# Substitutions in a minibinder against an Xcc1710-like domain-containing protein

The binder covered a broad surface of its target, an Xcc1710-like domain-containing protein. A strand carrying a glutamate ran through the site, which also took in a loop phenylalanine, a helical leucine patch, and another helix where small alanines sat beside an arginine. Every structure and effect described here was computed by a model, and none was measured.

Target sequence: MPLNQEHPDYTYALRAADGRHAKVNEQILQQSFILMPDELVEHWPVPSLGQLQPAHMDAVLALNPAVILLGTGERQQFPSTDVLAACLTRGIGLEAMTNAAAARTYNVLASEGRRVALAMIVGG

Starting binder, 86 residues: MLREELERLLRELKERMREMDRIMEKDDEISRARGPEEMYYSPETIERVREYMEAQEKSWAEIFRVYMALMEEEEEERRRRGRRRR

Computed backbone of the complex, before any changes:
Amino acid sequence: MPLNQEHPDYTYALRAADGRHAKVNEQILQQSFILMPDELVEHWPVPSLGQLQPAHMDAVLALNPAVILLGTGERQQFPSTDVLAACLTRGIGLEAMTNAAAARTYNVLASEGRRVALAMIVGG
Amino acid sequence: MLREELERLLRELKERMREMDRIMEKDDEISRARGPEEMYYSPETIERVREYMEAQEKSWAEIFRVYMALMEEEEEERRRRGRRRR
């Protein structure tokens, strides 16, 4: 069943994702990135979850999301409490998933007009 | 204690995240079988995402309240120590 795109600002869809790459529309990304329905940030300097620091969330939070999806690669992993606190002090929750699950969840949320930010770790 | 409550709430939150990840894996398997260029979405999965987000929003709201209360408790303790030193 294809998703309904009801919002004119919904530009970017995930077509595929795993721990080594993602396909955003027709573009292949092989490095970590941040995606909003209306904006793609192609380079996020987080090659693995183990290297994720609270300050890395600044770039995600600057996009003013209502919810953050963190794609942690091929296996679901959970970020440190310090990373969660960086989001919580802004009143924003963070959902940690495999890249495949995060991509699918992003597509559903974006198609419903939500301000979802997908921060996907690729290569780690 | 507020810190223990926060830790419990986070554990429960993580358990729901694990369940959602498993649900998405099922649809991902179907999509891979159909071909590489189109993601399949069962109607059940779309409804499950909605239910999940509603539950998670409530959980994050509770976690936020507990976290802010913990921060306020620590700030009040600092103020009490400051008053006694005068």

The binder's first helix reached from target Phe78 to Arg104, and its connecting loop gathered around that arginine. Its second helix met target Val108, Glu95 and Leu88. Each mutant was made from and compared with the template, meaning the best design up to that point. Substitutions always refer to the binder.

## 1. Tyr41→Phe and Ile63→Met

Tyr41→Phe with Ile63→Met left predicted affinity about the same. Without its hydroxyl, loop residue 41 lost a hydrogen bond to target Asn107, though the ring still lay against Arg104 and Val108. On the second helix, Met63 touched target Leu88 as isoleucine had. The starting design remained the template.

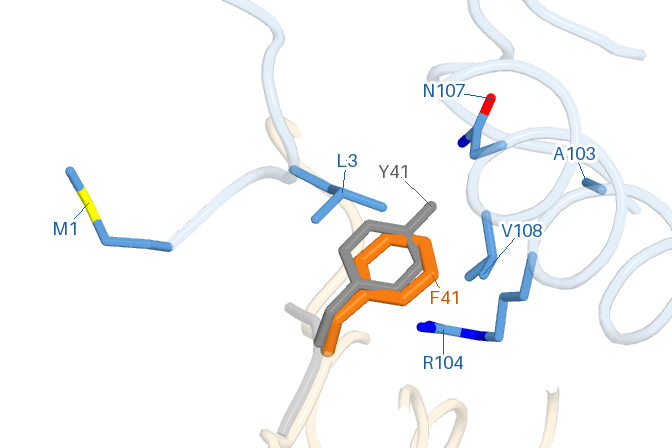
Tyr41→Phe near target Arg104, Asn107 and Val108, with the old side chain gray, the new one orange and target residues blue. Each close-up shows one of several predicted models, with close polar atoms joined by dashes; the text goes by what most predictions agree on, which may be fewer bonds.

## 2. Lys14→Arg and Glu37→Gln

Lys14→Arg and Glu37→Gln brought no clear predicted change. Either long basic side chain at first-helix position 14 could rest on target Phe78. Neutral Gln37 gave up the loop's salt bridge to target Lys23, which suggests that this charge pair contributed little.

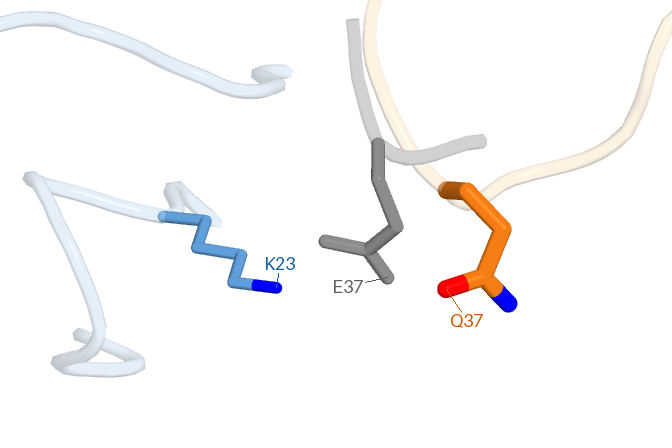
Glu37→Gln beside target Lys23.

## 3. Asp27→Lys and Val49→Phe

With Asp27→Lys and Val49→Phe, the design was about as likely to bind, by the model. Reversing the charge on the first helix removed a salt bridge to target Arg104. On the second helix, the larger Phe49 kept target Val108 and Leu109 and also reached Thr105. The effects may have cancelled, or both may have been small.

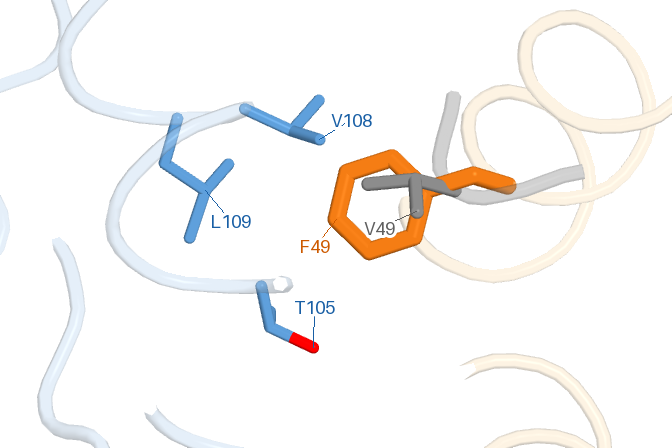
Val49→Phe with target Thr105, Val108 and Leu109.

## 4. Ile46→Val and Gln56→Asn

Ile46→Val together with Gln56→Asn was expected to reduce affinity. Each removed a carbon from a second-helix side chain. Residue 46 switched from target Leu3 to Val108, while Asn56 still touched and hydrogen-bonded to target Glu95. Binder Tyr41 also lost its bond to target Asn107. These contacts did not single out a cause, and the pair was dropped.

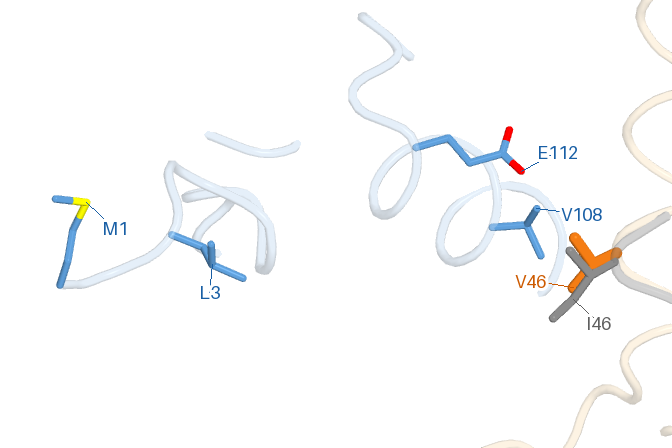
Ile46→Val near target Leu3, Val108 and Glu112.

## 5. Ser31→Lys and Tyr52→Val

Combining Ser31→Lys with Tyr52→Val gave a predicted loss. Ser31, on the first helix, had hydrogen-bonded to target Arg104, whereas lysine put a positive charge next to it. On the second helix, Val52 lacked tyrosine's bond to target Glu95 and its packing against Glu95 and Met97. Repulsion, lost reach or both could account for the result.

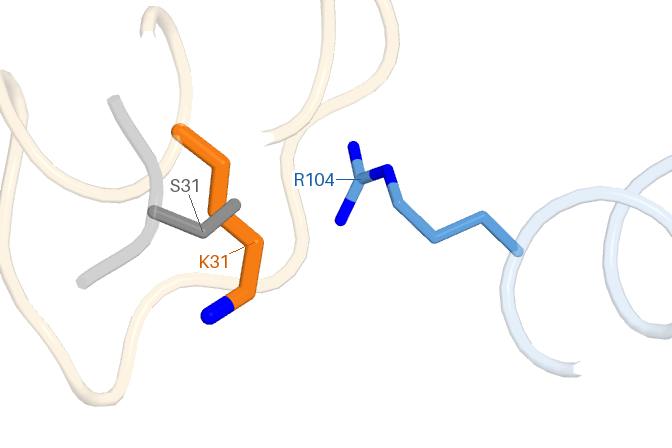
Ser31→Lys beside target Arg104.

## 6. Asp28→Tyr and Tyr41→Phe

Asp28→Tyr plus Tyr41→Phe had little effect on predicted affinity. On the first helix, Asp28 had only grazed target Ala100 and Arg104; tyrosine lay against both and bonded to the Ala101 backbone. Meanwhile the binder's loop lost hydrogen bonds to target Asn107 and Arg104, possibly offsetting the new contacts.

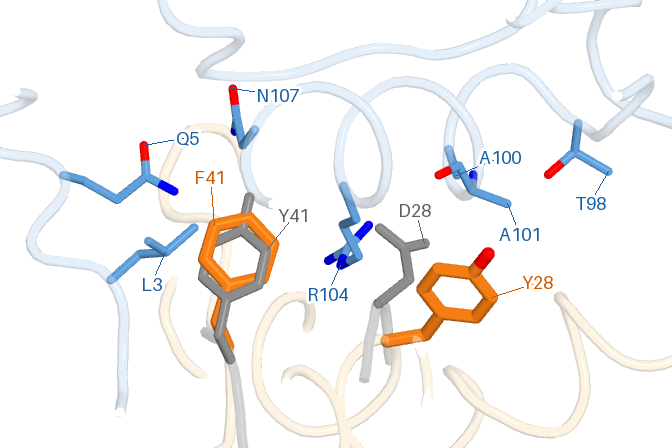
Asp28→Tyr and Tyr41→Phe around target Ala100, Ala101, Arg104 and Asn107.

## 7. Arg18→Met and Tyr41→Arg

After Arg18→Met and Tyr41→Arg, predicted affinity was essentially unchanged. Met18 preserved the first helix's contact with target Phe78. Arg41 merely brushed target Leu3 and gave up tyrosine's other contacts, so the tyrosine was apparently dispensable here. The template was still the starting design.

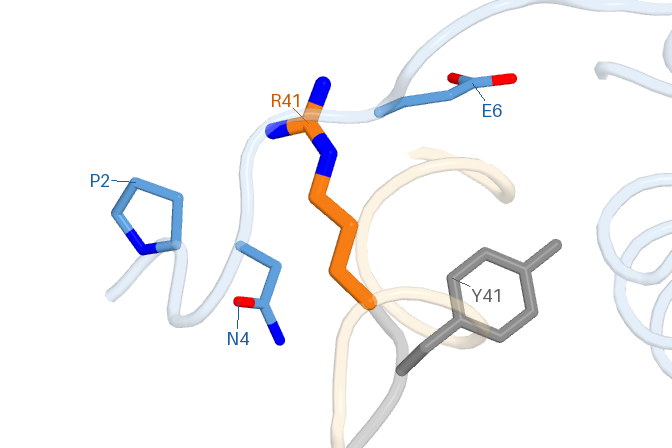
Tyr41→Arg near target Pro2, Asn4 and Glu6, with the old binder laid onto the new pose.

## 8. Tyr41→Trp and Ile46→Thr

Tyr41→Trp and Ile46→Thr were expected to enhance affinity, and this mutant became the template. Trp41 sat against target Ala101 and Arg104, leaving Leu3, Asn107 and Val108, while Thr46 moved from target Leu3 to Val108. The backbone of binder Met39 gained a hydrogen bond to target Asn107. A broad indole plausibly suits a surface formed by alanine and arginine, although neither substitution was tested alone.

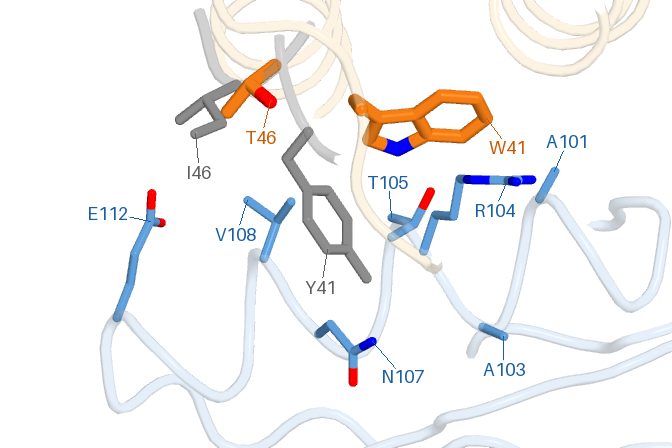
Tyr41→Trp and Ile46→Thr with target Ala101, Arg104, Asn107 and Val108.

## 9. Asp21→Gln and Tyr40→Phe

Asp21→Gln with Tyr40→Phe produced neither a predicted gain nor a loss. On the first helix, Gln21 kept target Gln76 and added hydrogen bonds to Thr98. The loop backbone at Phe40 bonded to target Arg104, but binder Met39 lost its bond to target Asn107. New hydrogen bonds often yield little, because they replace bonds to water.

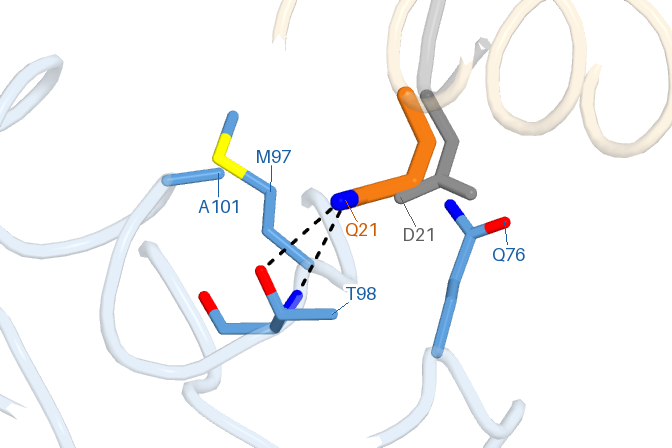
Asp21→Gln near target Gln76 and Thr98.

## 10. Met39→Gly and Trp60→Gln

Met39→Gly and Trp60→Gln led to a large predicted loss. Loop residue Met39 had nestled among target Leu14, Arg15, Ala16, Ala100 and Arg104. Glycine surrendered nearly all of this, along with the backbone bond to target Asn107, and may have loosened the loop. On the second helix, Gln60 still touched target Leu88 and bonded to Glu95, making the missing methionine the likelier cause.

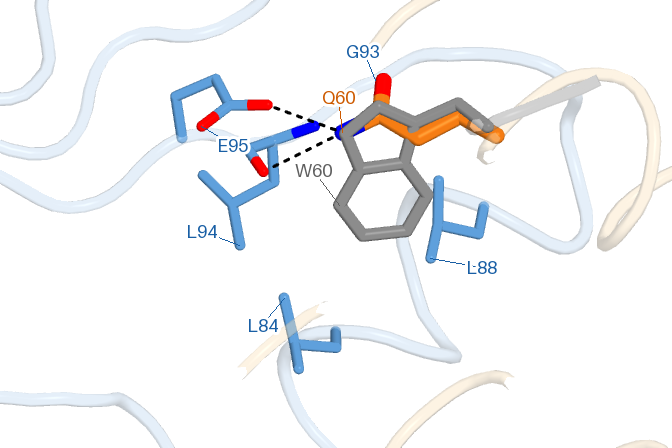
Trp60→Gln with target Leu88, Gly93, Leu94 and Glu95.

## 11. Met17→Leu and Tyr40→Arg

With Met17→Leu and Tyr40→Arg, the design was far less likely to bind, by the model. On the first helix, branched Leu17 stayed on target Phe78 but lost the backbone bond to Gln76 and traded Glu95 for Ala96 and Met97. Arg40 bonded through its backbone to target Arg104, which tyrosine had only skimmed. A poorly seated helix or added positive charge near that arginine might be responsible.

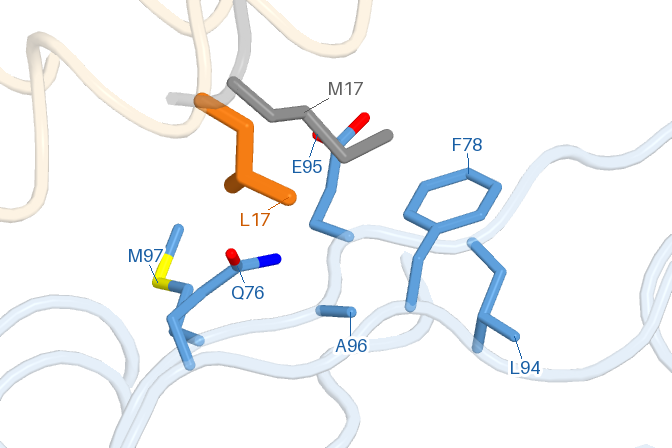
Met17→Leu among target Gln76, Phe78, Ala96 and Met97.

## 12. Glu37→Gln and Met53→Ile

Glu37→Gln and Met53→Ile kept predicted affinity roughly level. Loop residue 37 lost an already faint contact with target Arg15 and Lys23. On the second helix, Ile53 scarcely reached target Glu95, where methionine had rested. Neither original side chain seemed essential in this template.

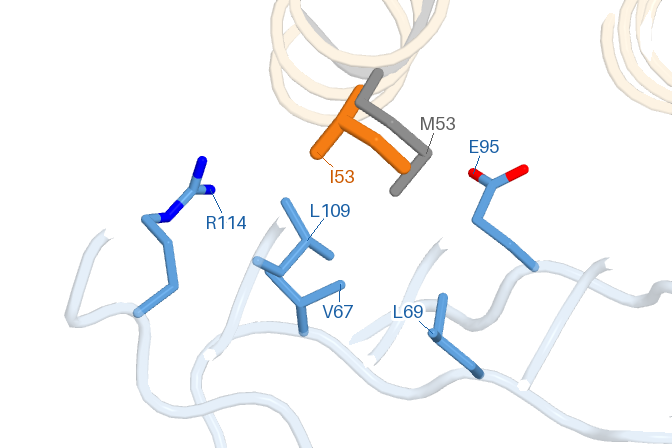
Met53→Ile near target Val67, Glu95, Leu109 and Arg114.

## 13. Met17→Ala and Asp28→Gly

Met17→Ala with Asp28→Gly was expected to leave affinity much as it was. Unlike leucine, Ala17 retained the backbone bond to target Gln76 as well as contact with Phe78, so a long side chain appeared unnecessary. Gly28 removed the salt bridge that Asp28 made to target Arg104 in this template, at no evident cost.

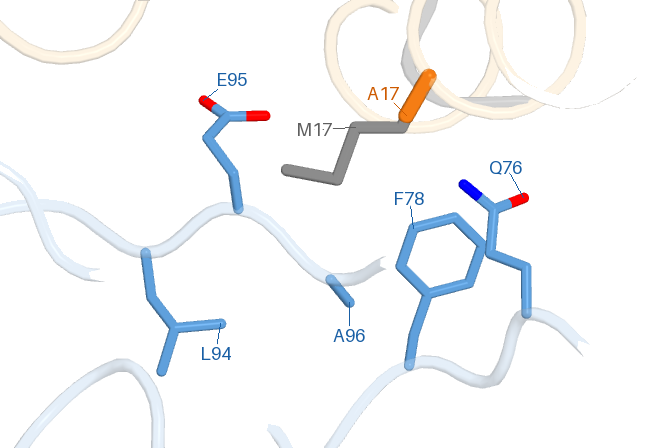
Met17→Ala beside target Gln76, Phe78 and Glu95.

## 14. Asp28→Ile and Tyr40→Phe

Asp28→Ile and Tyr40→Phe delivered a predicted gain, and both joined Trp41 and Thr46 in the template. Ile28 exchanged the salt bridge to target Arg104 for nonpolar contact with Ala100, Ala101 and Arg104. Phe40, like tyrosine, hardly met that arginine. Since Phe40 had also appeared in the neutral mutant 9, a compact hydrophobic residue over the alanines is the likelier explanation, though it was not isolated.

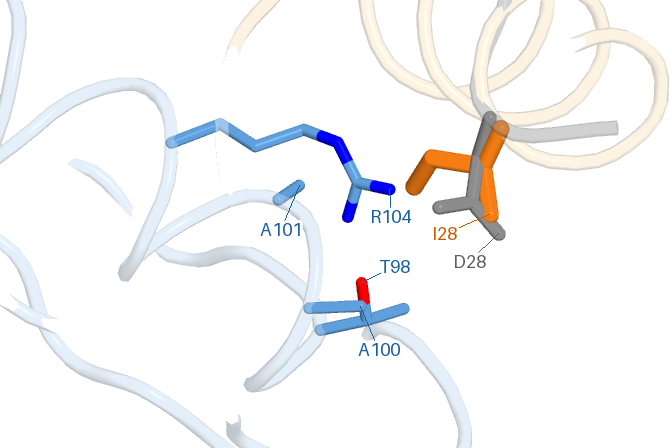
Asp28→Ile with target Thr98, Ala100, Ala101 and Arg104.

## 15. Met17→Ala and Asp21→Gln

Pairing Met17→Ala with Asp21→Gln made no appreciable difference to predicted affinity. Ala17 again kept target Gln76 and Phe78, and Gln21 again added bonds to target Thr98. The binder's second helix lost some packing with target Val108 and Glu112. Neither substitution was carried forward.

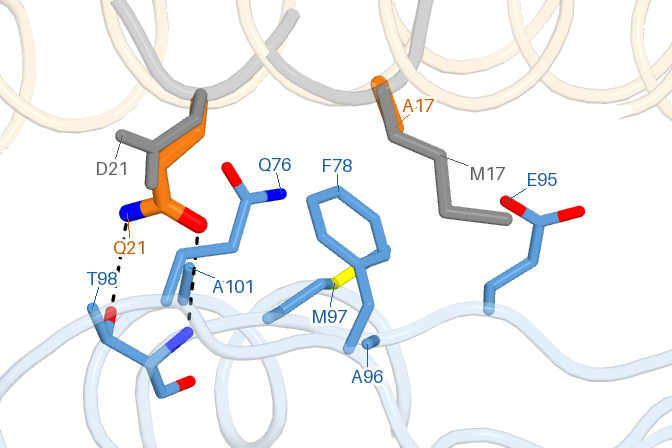
Met17→Ala and Asp21→Gln near target Gln76, Phe78 and Thr98.

## 16. Arg18→Phe and Trp41→Gln

For Arg18→Phe with Trp41→Gln, predicted affinity was lower. Phe18 kept target Phe78 and added Gln76. Gln41 held on to target Arg104 but lost the Ala101 contact and the Thr105 hydrogen bond that tryptophan made in this template. Binder Ile28 also slipped off target Ala101, suggesting that the indole helped organize this patch.

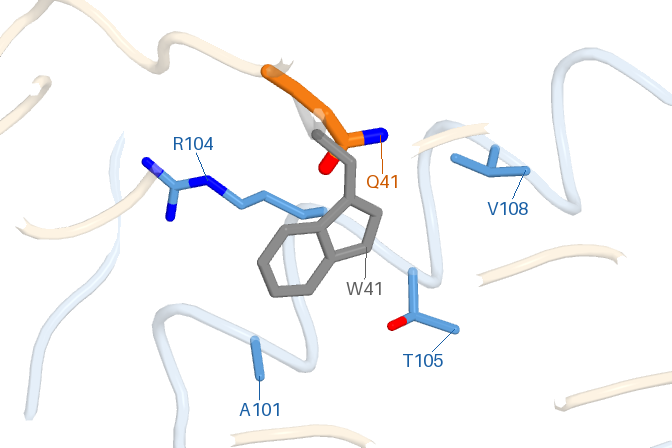
Trp41→Gln with target Ala101, Arg104, Thr105 and Val108.

## 17. Lys14→His and Trp60→Gln

Lys14→His and Trp60→Gln left the design about as likely to bind, by the model. His14 took over lysine's contact with target Phe78. Gln60 lost the bond to target Glu95 but touched Leu84 and Leu88 and bonded to the Leu94 backbone. This tolerance further implicated Met39→Gly in mutant 10, although the templates differed.

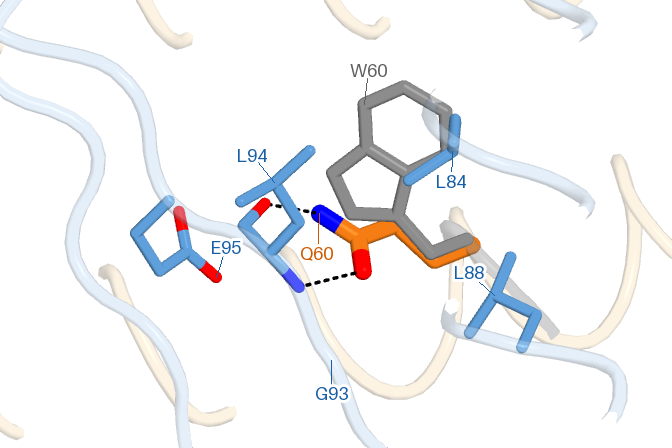
Trp60→Gln near target Leu84, Leu88, Leu94 and Glu95, with the old binder laid onto the new pose.

## 18. Gln56→Ser and Met68→Leu

Gln56→Ser with Met68→Leu was expected to reduce affinity sharply. Ser56 still hydrogen-bonded to target Glu95 but no longer lay against it, and the binder's first helix lost contacts with target Gln76, Met97 and Ala101. Residue 68, farther along the second helix, had no lasting target contact in either form. Shortening Gln56 is the more plausible cause, but Leu68 could have disturbed the binder's own fold.

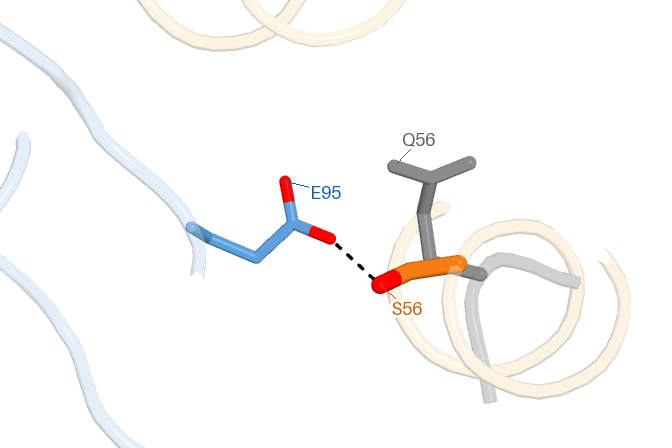
Gln56→Ser beside target Glu95.

## The final design and what the target wants

Mutant 14 was the best overall, carrying Asp28→Ile, Tyr40→Phe, Tyr41→Trp and Ile46→Thr. Its predicted affinity was higher than that of the starting design, and its interface was modelled with confidence.

Final binder: MLREELERLLRELKERMREMDRIMEKDIEISRARGPEEMFWSPETTERVREYMEAQEKSWAEIFRVYMALMEEEEEERRRRGRRRR

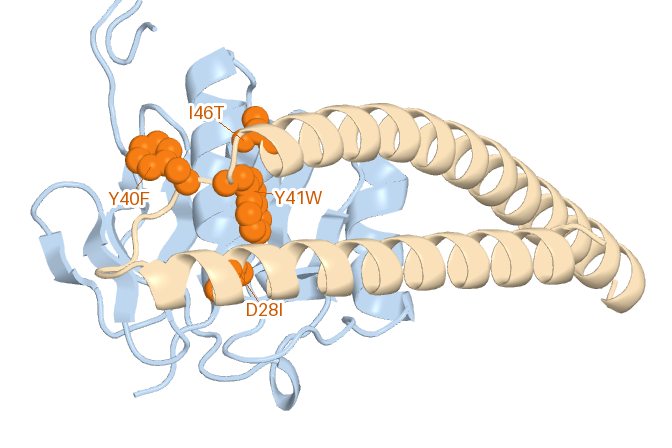
The whole final complex, with the target pale blue, the binder pale orange and side chains that differ from the start as orange spheres.

The predictions favored nonpolar cover around target Ala100, Ala101 and Arg104. On the binder, that meant a compact hydrophobic residue at 28 and tryptophan at 41, which arrived with Phe40 and Thr46 respectively, plus a methionine at 39 reaching toward target Leu14, Arg15 and Ala16. At target Glu95, they favored long hydrogen-bonding side chains that also pack, namely binder Tyr52 and Gln56. Binder positions 60, 63, 64 and 67 covered target Leu88, with glutamine tolerated at 60, while positions 14 and 18 accepted varied side chains against target Phe78.

The predictions argued against stripping the side chain from binder position 39 or shortening 52 or 56. Leucine at 17 and positive charge at 31 or 40, near target Arg104, also accompanied predicted losses, though paired substitutions leave each attribution uncertain. Extra hydrogen bonds to target Thr98 and salt bridges from binder positions 27, 28 and 37 appeared to matter less than well-fitted packing.